# An antibody Fv against PurS: reading the interface

The starting design was an antibody Fv lying across the helices, strands and loops of its target, the phosphoribosylformylglycinamidine synthase subunit PurS. Its heavy chain (HC) faced a largely acidic helical surface, while its light chain (LC) covered the neighbouring strands and a loop. All structures and effects on binding described here were computed rather than measured, and may be mistaken.

Target sequence: MYLVKVYVTYKESVLDPQGEAVKGAVHRLGYQNVSEIRIGKYFEIKVTDSNKESVAAEIEEVCDKLLANVNMETYRYEIIEMEDKEQ

Starting design: VH: QVQLVQSGAEVKKPGSSVKVSCKASGYSSSHLRISWVRQAPGQGLEYLGIIRSAADFTNYNEKFKGRVTITADKSTSTAYMELSSLRSEDTAVYYCARIPPGAIDDVEGYGVWGQGTMVTVSS VL: DVVMTQSPLSLPVTLGQPASISCRSSQSLVDGFGVTLLYWFQQRPGQSPRRLIYEVSKRFSGVPDRFSGSGSGTDFTLKISRVEAEDVGVYYCMQLLDDSLTFGQGTKLEIK

A model of the two together, with the target as the first chain:
């Protein structure tokens, strides 16, 4: 079994509209020294598969089709092999 | 194991088009993530574009915008690069490569290149 | 567009001596995760390029530890601690920000 940690954020060339909205709210709270806020998504995905390469191929496809907007966002992932144990 | 196998060498006349294929094997998924790079004789590496077939996404080097088209056929696990309005300056070895965005720790197949396809443009 | 500039373009080296190749980018290569997307490839004579270094300093599997990468900001370096005959070839830096690839001009390493 594998645990995949997926991180999604906006591309550097793209304005993060949610981050900009939050920054505005933070400025209204009086924190004018905040120059940038970026917001991302994080997924923890458990996959039952025989090998790491198969998991990577599946996760890349899921990220490209669903988890990240290819035009606006970029992603990274980390694949961790889980040992057979309680909890 | 991951392999990228390209179509054979081609000789073309100026003004024509060429379509190079890149067949991926050793993947468990039909998703193709393929970059295209060329190398003129005695010159460095030059990026043409990328396809991410699962996302229906392509991105092209501005230098070749309007002349290059990159496509994929998921059923055959094959990516294609077509370059139109060929000139003698387009004479080069054309490579496909698996260079996905973002690092992938310990996954084989990352950074794999095809064997190259020589395209010669001459009158 | 990001421009990648290598120096030197030609590097003659004595066997067993160190070699150092510089690469400079026209802008930051740091992505939204704080990762610097700078890569190094080796192309031996008559061969396809092969992977060496990813993310500035991380070696791909099977790359000898005599190869090391370093750098910060826009300035990066590939070092070979002791040059061997098999290291002859052309070395390229590459950036990969936002699904866009740009290569340096290449540095030809030769044994003198």

Numbering runs sequentially along each chain, without an antibody scheme, and residues lacking an HC or LC label belong to the target.

On the helical side, HC R33 and HC R98 formed salt bridges with E60, and HC R52 paired with D64. HC A55 and HC F57 rested against V70. On the strands, HC I104 met Y77, LC E55 paired with R76, and LC F33 lay over Y7, V8, T9, T74, Y75 and R76. LC D98 and LC D99 reached the loop running from K11 to S13.

Each mutant was made from the best design so far, called the reference, and compared with it.

## HC CDR3 and the contacts near V70 and K11

HC P100A ranked higher than the starting design and became the reference. Neither proline nor alanine made a lasting contact with the target, although HC I104, further along CDR3, gained packing against R76. Removing proline frees the backbone, so the loop may have settled differently, but any such effect was indirect.

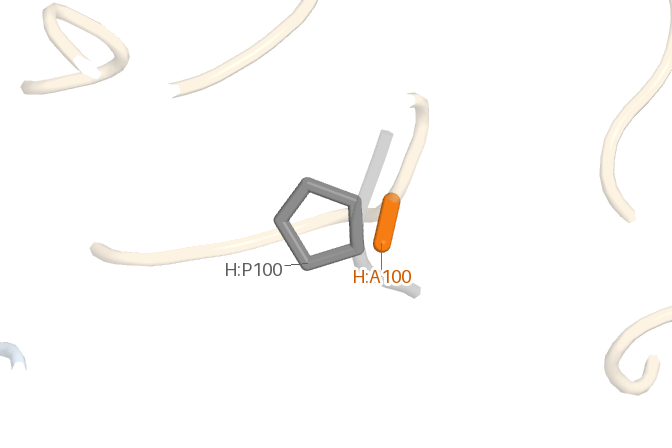
HC P100A has no target residue near enough to draw; close-ups show the old side chain in gray, the new one in orange and target residues in blue. Throughout, dashed lines are the polar contacts of just the one model drawn; the text counts only contacts that most of the models share.

HC A55R was a predicted loss and was dropped. In CDR2, alanine had fitted against D64 and V70. Arginine gave up both contacts, instead lying against K65 and hydrogen bonding to its backbone, while HC A54 shifted from E61 to D64. The long side chain probably could not use the space that suited a methyl group, and it brought a positive charge close to a lysine.

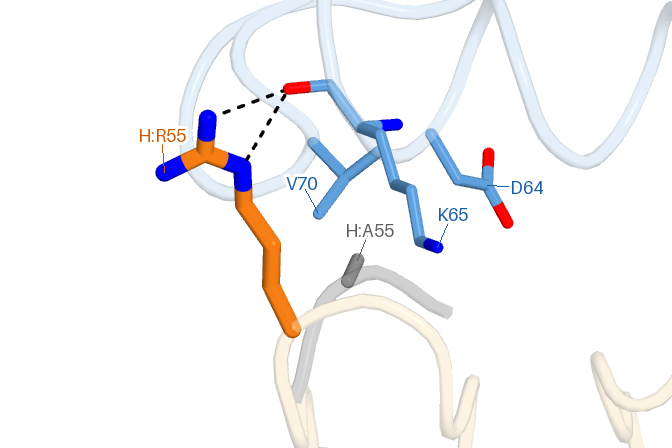
HC A55R is shown with target D64, K65 and V70.

The LC D99I mutant was inferior by the score, so aspartate stayed. Its salt bridge with K11 disappeared, and isoleucine found no stable partner. Nearby, LC D98 lost its packing against K11, and LC G32 lost its backbone hydrogen bond to E12. A new hydrogen bond from HC S28 to S54 evidently did not compensate. The charge pair may have helped hold the whole target loop against the light chain.

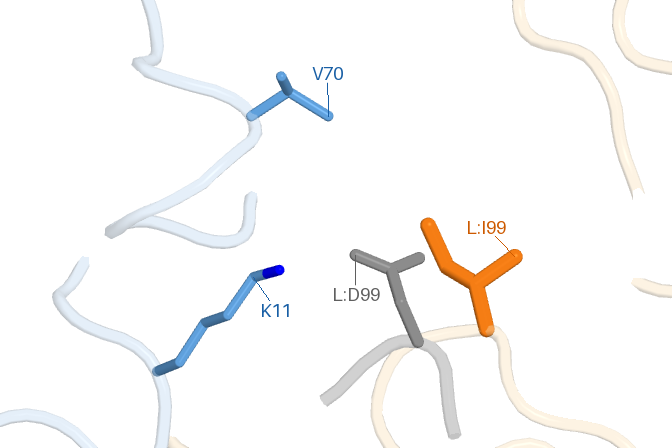
LC D99I is shown with target K11 and V70.

## HC CDR3 along the Y75 to Y77 strand

HC I99F, HC G102N and HC Y110E together ranked higher, and all were carried forward. The glycine at HC 102 had made a backbone hydrogen bond to R76. Asparagine instead hydrogen bonded to the backbone of Y75, packed against Y75 and Y77, and paired its main chain with that of Y77. An amide suits an exposed strand because it can satisfy free backbone groups.

HC 99 had no persistent contact before or after. HC Y110E gave up hydrogen bonds to E60 and Y77, along with packing against E60, while LC V35 gained contact with R76. The asparagine offered the most visible explanation for the gain, but this mutant could not separate the contributions.

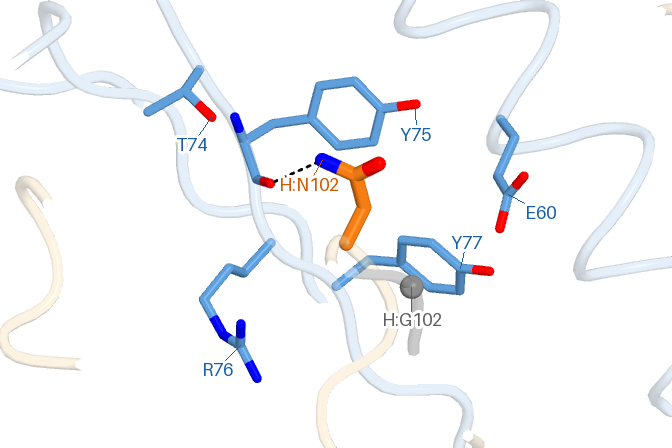
HC G102N is shown with target E60, T74, Y75, R76 and Y77.

With HC N102W, the design ranked lower, and asparagine was retained. Tryptophan still lay against Y75 and Y77 and preserved the main-chain pairing with Y77, but the hydrogen bond to the Y75 backbone was gone. This suggested that a well-placed polar group was worth more here than a larger aromatic surface.

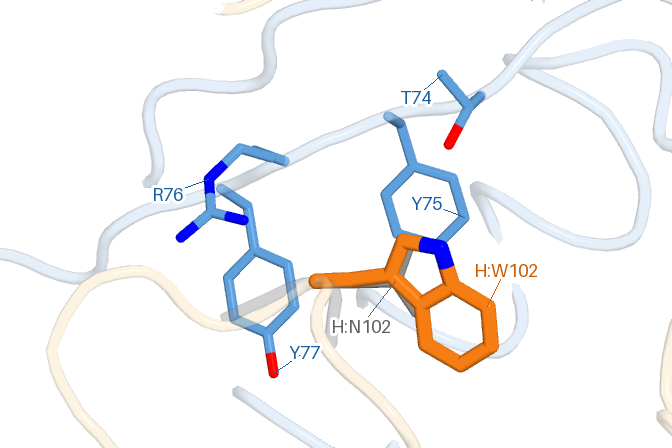
HC N102W is shown with the target strand from T74 to Y77.

HC D105N left the ranking about the same and was not adopted. Aspartate had only grazed K52 and I79, and asparagine made no regular contact. With so little interaction at stake, removing the charge apparently mattered little.

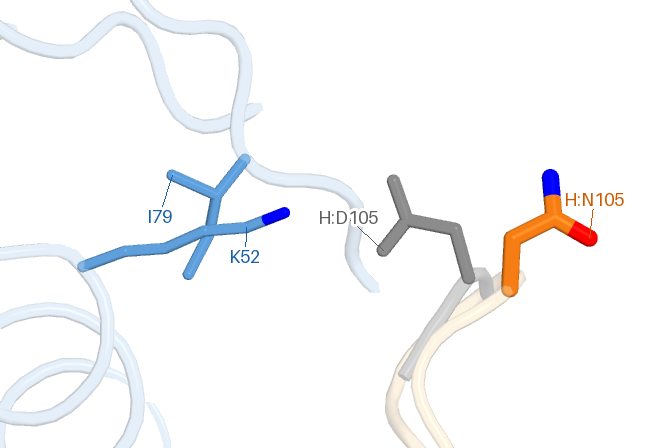
HC D105N is shown with target K52 and I79.

## The V70 patch and the surface under LC CDR1

HC F57M was roughly level with the reference, which kept its phenylalanine. Methionine covered V70 as the ring had, though LC D98 lost a hydrogen bond to the S13 backbone. Both side chains are hydrophobic, and the valine did not seem to require an aromatic partner.

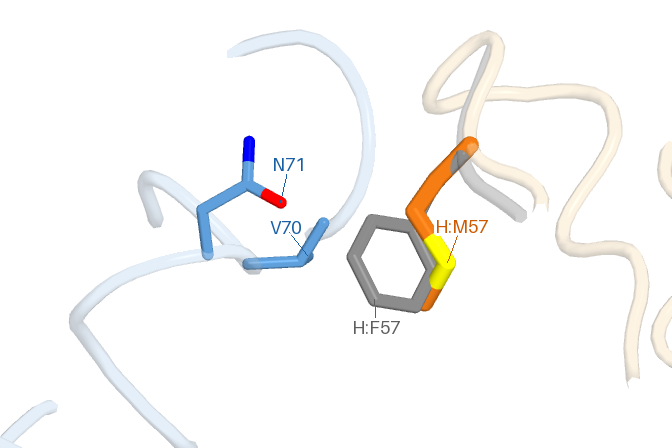
HC F57M is shown with target V70 and N71.

Combining HC G26Y, HC A103Y and LC F33S gave a predicted loss, and none was kept. HC Y26 merely brushed E53, where glycine had made no stable contact. HC Y103 extended alanine's contact with Y77 to A56 and I79, and HC R33 gained polar contacts with D64 and Y75. Serine at LC 33, however, retained only R76 from the broad patch that phenylalanine had covered. Uncovering those strands plausibly outweighed the additions, though the tyrosines could also have carried a cost.

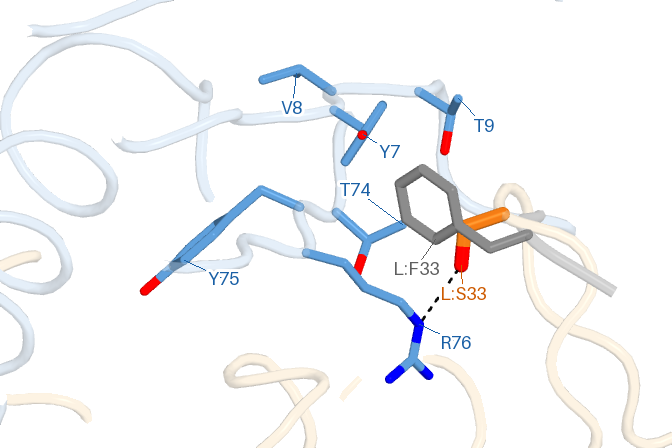
LC F33S is shown with target Y7, V8, T9, T74, Y75 and R76.

The mutant carrying HC F57I, HC N102G and LC F33L ranked far lower and was discarded. Isoleucine still touched V70, although HC A55 no longer did. Glycine at HC 102 kept the main-chain pairing with Y77 but lost the Y75 hydrogen bond and the packing against both tyrosines. Leucine at LC 33 preserved most of the ring's footprint, missing V8. Weakening several sites at once may explain the large drop, which could not be assigned to any single mutation.

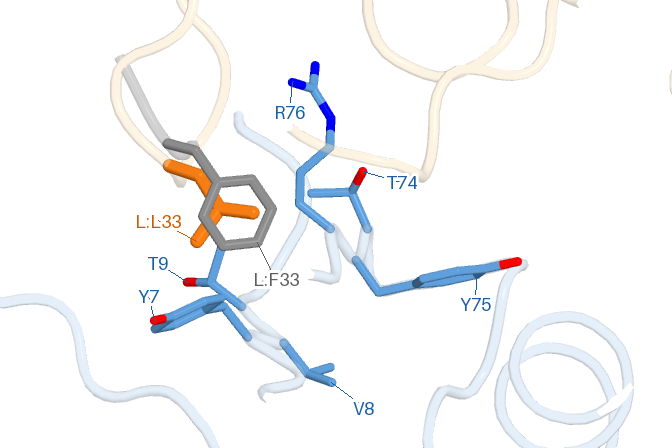
LC F33L is shown with target Y7 to T9 and T74 to R76.

LC G32P was superior by the score and entered the reference. Glycine had offered a backbone hydrogen bond to E12. Proline exchanged it for packing against T9, K11, E12 and T74, and across the interface HC Y27 gained contact with A57. The proline ring supplies nonpolar surface and restricts the backbone, so it may have both filled a gap and steadied CDR1. Since removing a proline had been favored at HC 100, the value of rigidity appeared to depend on the site.

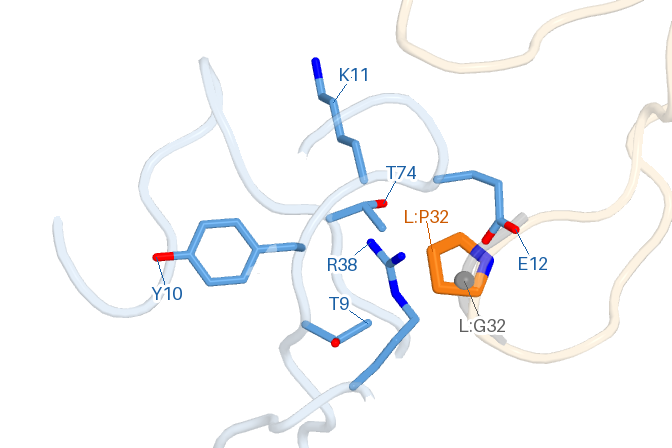
LC G32P is shown with target T9, Y10, K11, E12, R38 and T74.

## Around the strands and the acidic helix

HC A103G produced no clear predicted change, and alanine remained. It had packed against Y77 and made a backbone hydrogen bond to R76, whereas glycine only skimmed those residues. HC Y27 also lost contact with A57. The thinner contacts did not explain why the ranking held.

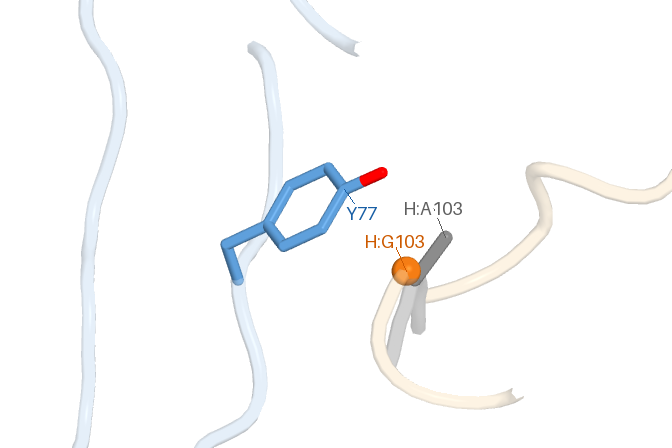
HC A103G is shown with target Y77.

HC Y27I ranked about even with the reference and was set aside. In CDR1, tyrosine had leaned on E53 and A57 of the helix, while isoleucine had no consistent contact. HC E108 also ceased to sit near the like-charged E53. Either the tyrosine contacts contributed little, or reduced repulsion offset their loss.

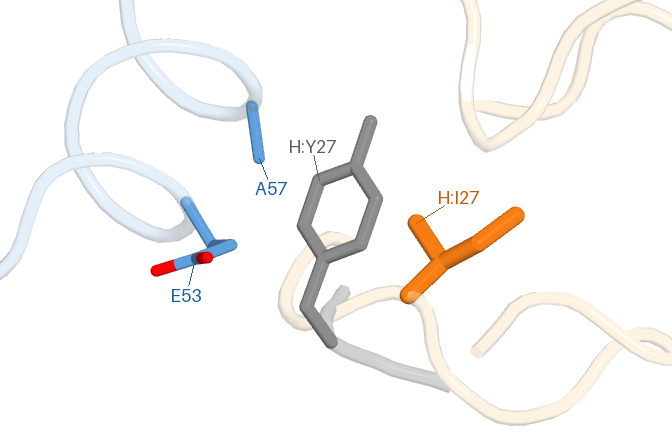
HC Y27I is shown with target E53 and A57.

HC D105N, made again in the newer reference, was once more neutral by the score and was not kept. This time aspartate sat near the negatively charged E78, and asparagine had no lasting partner. The close approach of HC E108 to E53 also vanished, as did the packing of HC Y27 against A57. Relieving apparent repulsion was therefore not enough for a predicted gain.

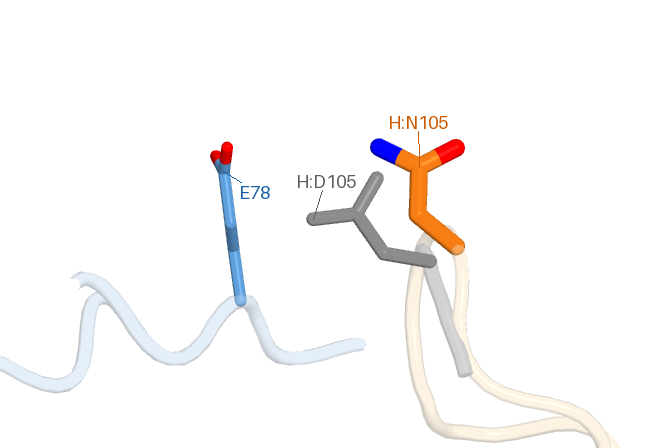
HC D105N is shown with target E78.

LC F33Q ranked lower, leaving phenylalanine in place. The ring had covered Y7, T9, T74, Y75 and R76. Glutamine hydrogen bonded to T9 but packed only against R76. Elsewhere, HC A103 lost its backbone hydrogen bond to R76, and HC Y27 left A57. As a single mutation, this gave more direct evidence that the strands favored broad hydrophobic coverage over a local polar contact.

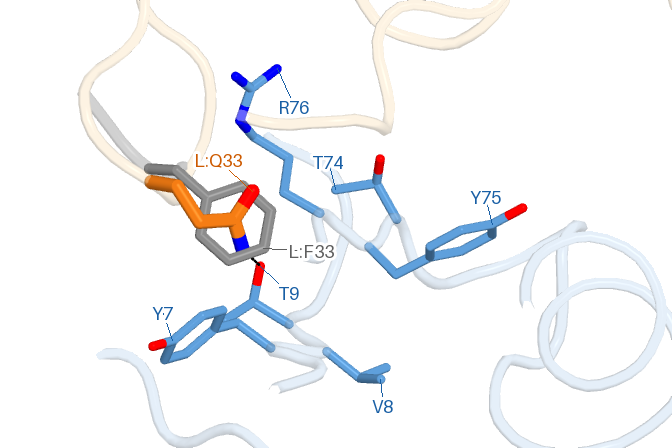
LC F33Q is shown with target Y7, V8, T9, T74, Y75 and R76.

HC G111F brought a predicted gain and was carried forward. Neither residue at this CDR3 position had a sustained target contact. HC E108 was no longer close to E53, but HC E110 now approached the like-charged E60, and HC A54 lost contact with K65. These mixed changes did not account for the result. The ring may have supported the loop from within the antibody, though that remained conjecture.

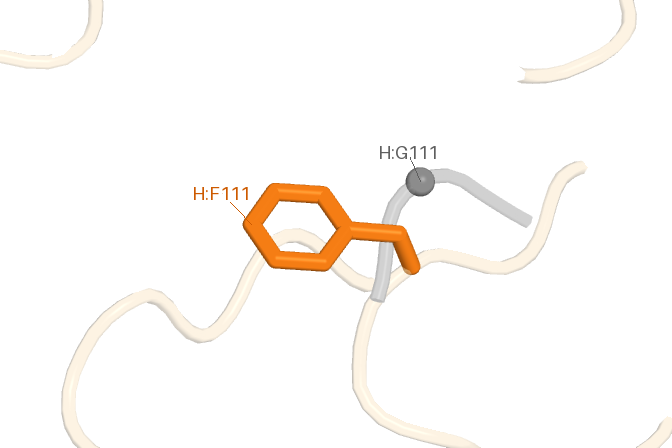
HC G111F is shown with no target residue near enough to draw.

HC A54Y was inferior by the score, and the reference stood. Alanine had touched E61, and tyrosine reached both E61 and K65. Meanwhile, HC S29 lost its packing against A57, and HC H31 lost its packing against E61. The larger CDR2 side chain seemed to gain its contact by displacing CDR1 from the helix.

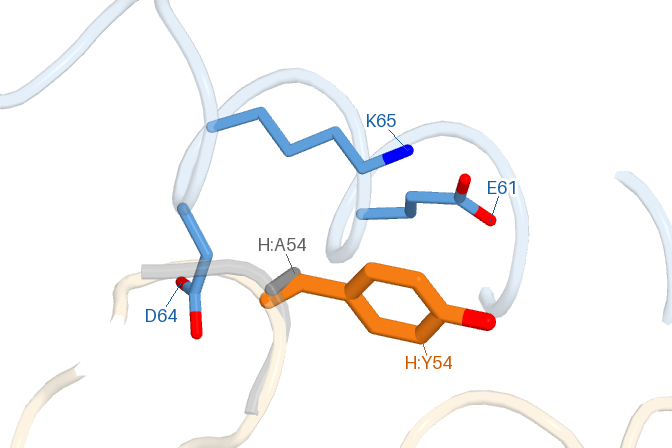
HC A54Y is shown with target E61, D64 and K65.

## The whole interface

The best design overall carried HC I99F, HC P100A, HC G102N, HC Y110E, HC G111F and LC G32P. It ranked far higher than the starting design, and its interface was predicted with confidence.

Final design: VH: QVQLVQSGAEVKKPGSSVKVSCKASGYSSSHLRISWVRQAPGQGLEYLGIIRSAADFTNYNEKFKGRVTITADKSTSTAYMELSSLRSEDTAVYYCARFAPNAIDDVEGEFVWGQGTMVTVSS VL: DVVMTQSPLSLPVTLGQPASISCRSSQSLVDPFGVTLLYWFQQRPGQSPRRLIYEVSKRFSGVPDRFSGSGSGTDFTLKISRVEAEDVGVYYCMQLLDDSLTFGQGTKLEIK

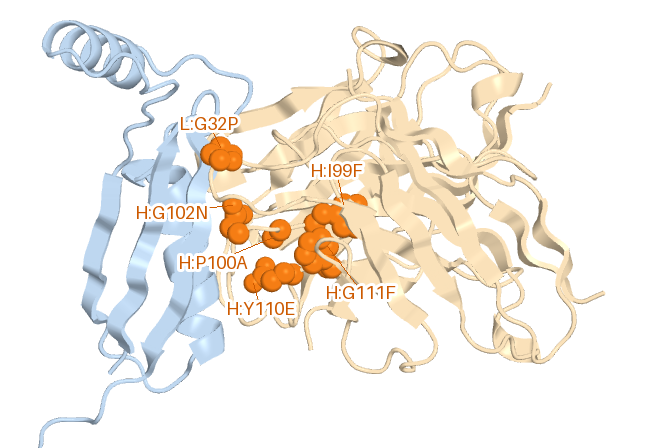
The final complex is shown with the target in pale blue, the binder in pale orange and the side chains that differ from the start as orange spheres.

On the PurS strands, the predictions favored a broad aromatic side chain at LC 33, proline beside it at LC 32, and asparagine at HC 102 to bond with the Y75 backbone. HC I104 added packing and main-chain pairing with Y77. Away from direct contact, alanine at HC 100 and phenylalanine at HC 111 were preferred, perhaps for their effects on CDR3 shape.

The favored design also matched the target's charges, pairing HC R98 with E60, HC R52 with D64, LC E55 with R76 and LC D99 with K11, although only the last pair was tested by mutation. Near the helix and V70, the predictions favored small residues at HC 54 and HC 55 and accepted either phenylalanine or methionine at HC 57. They argued against bulky replacements at HC 54, HC 55 and HC 102, a polar replacement for the LC 33 ring, and exchanging the acid at LC 99 for a hydrophobic side chain.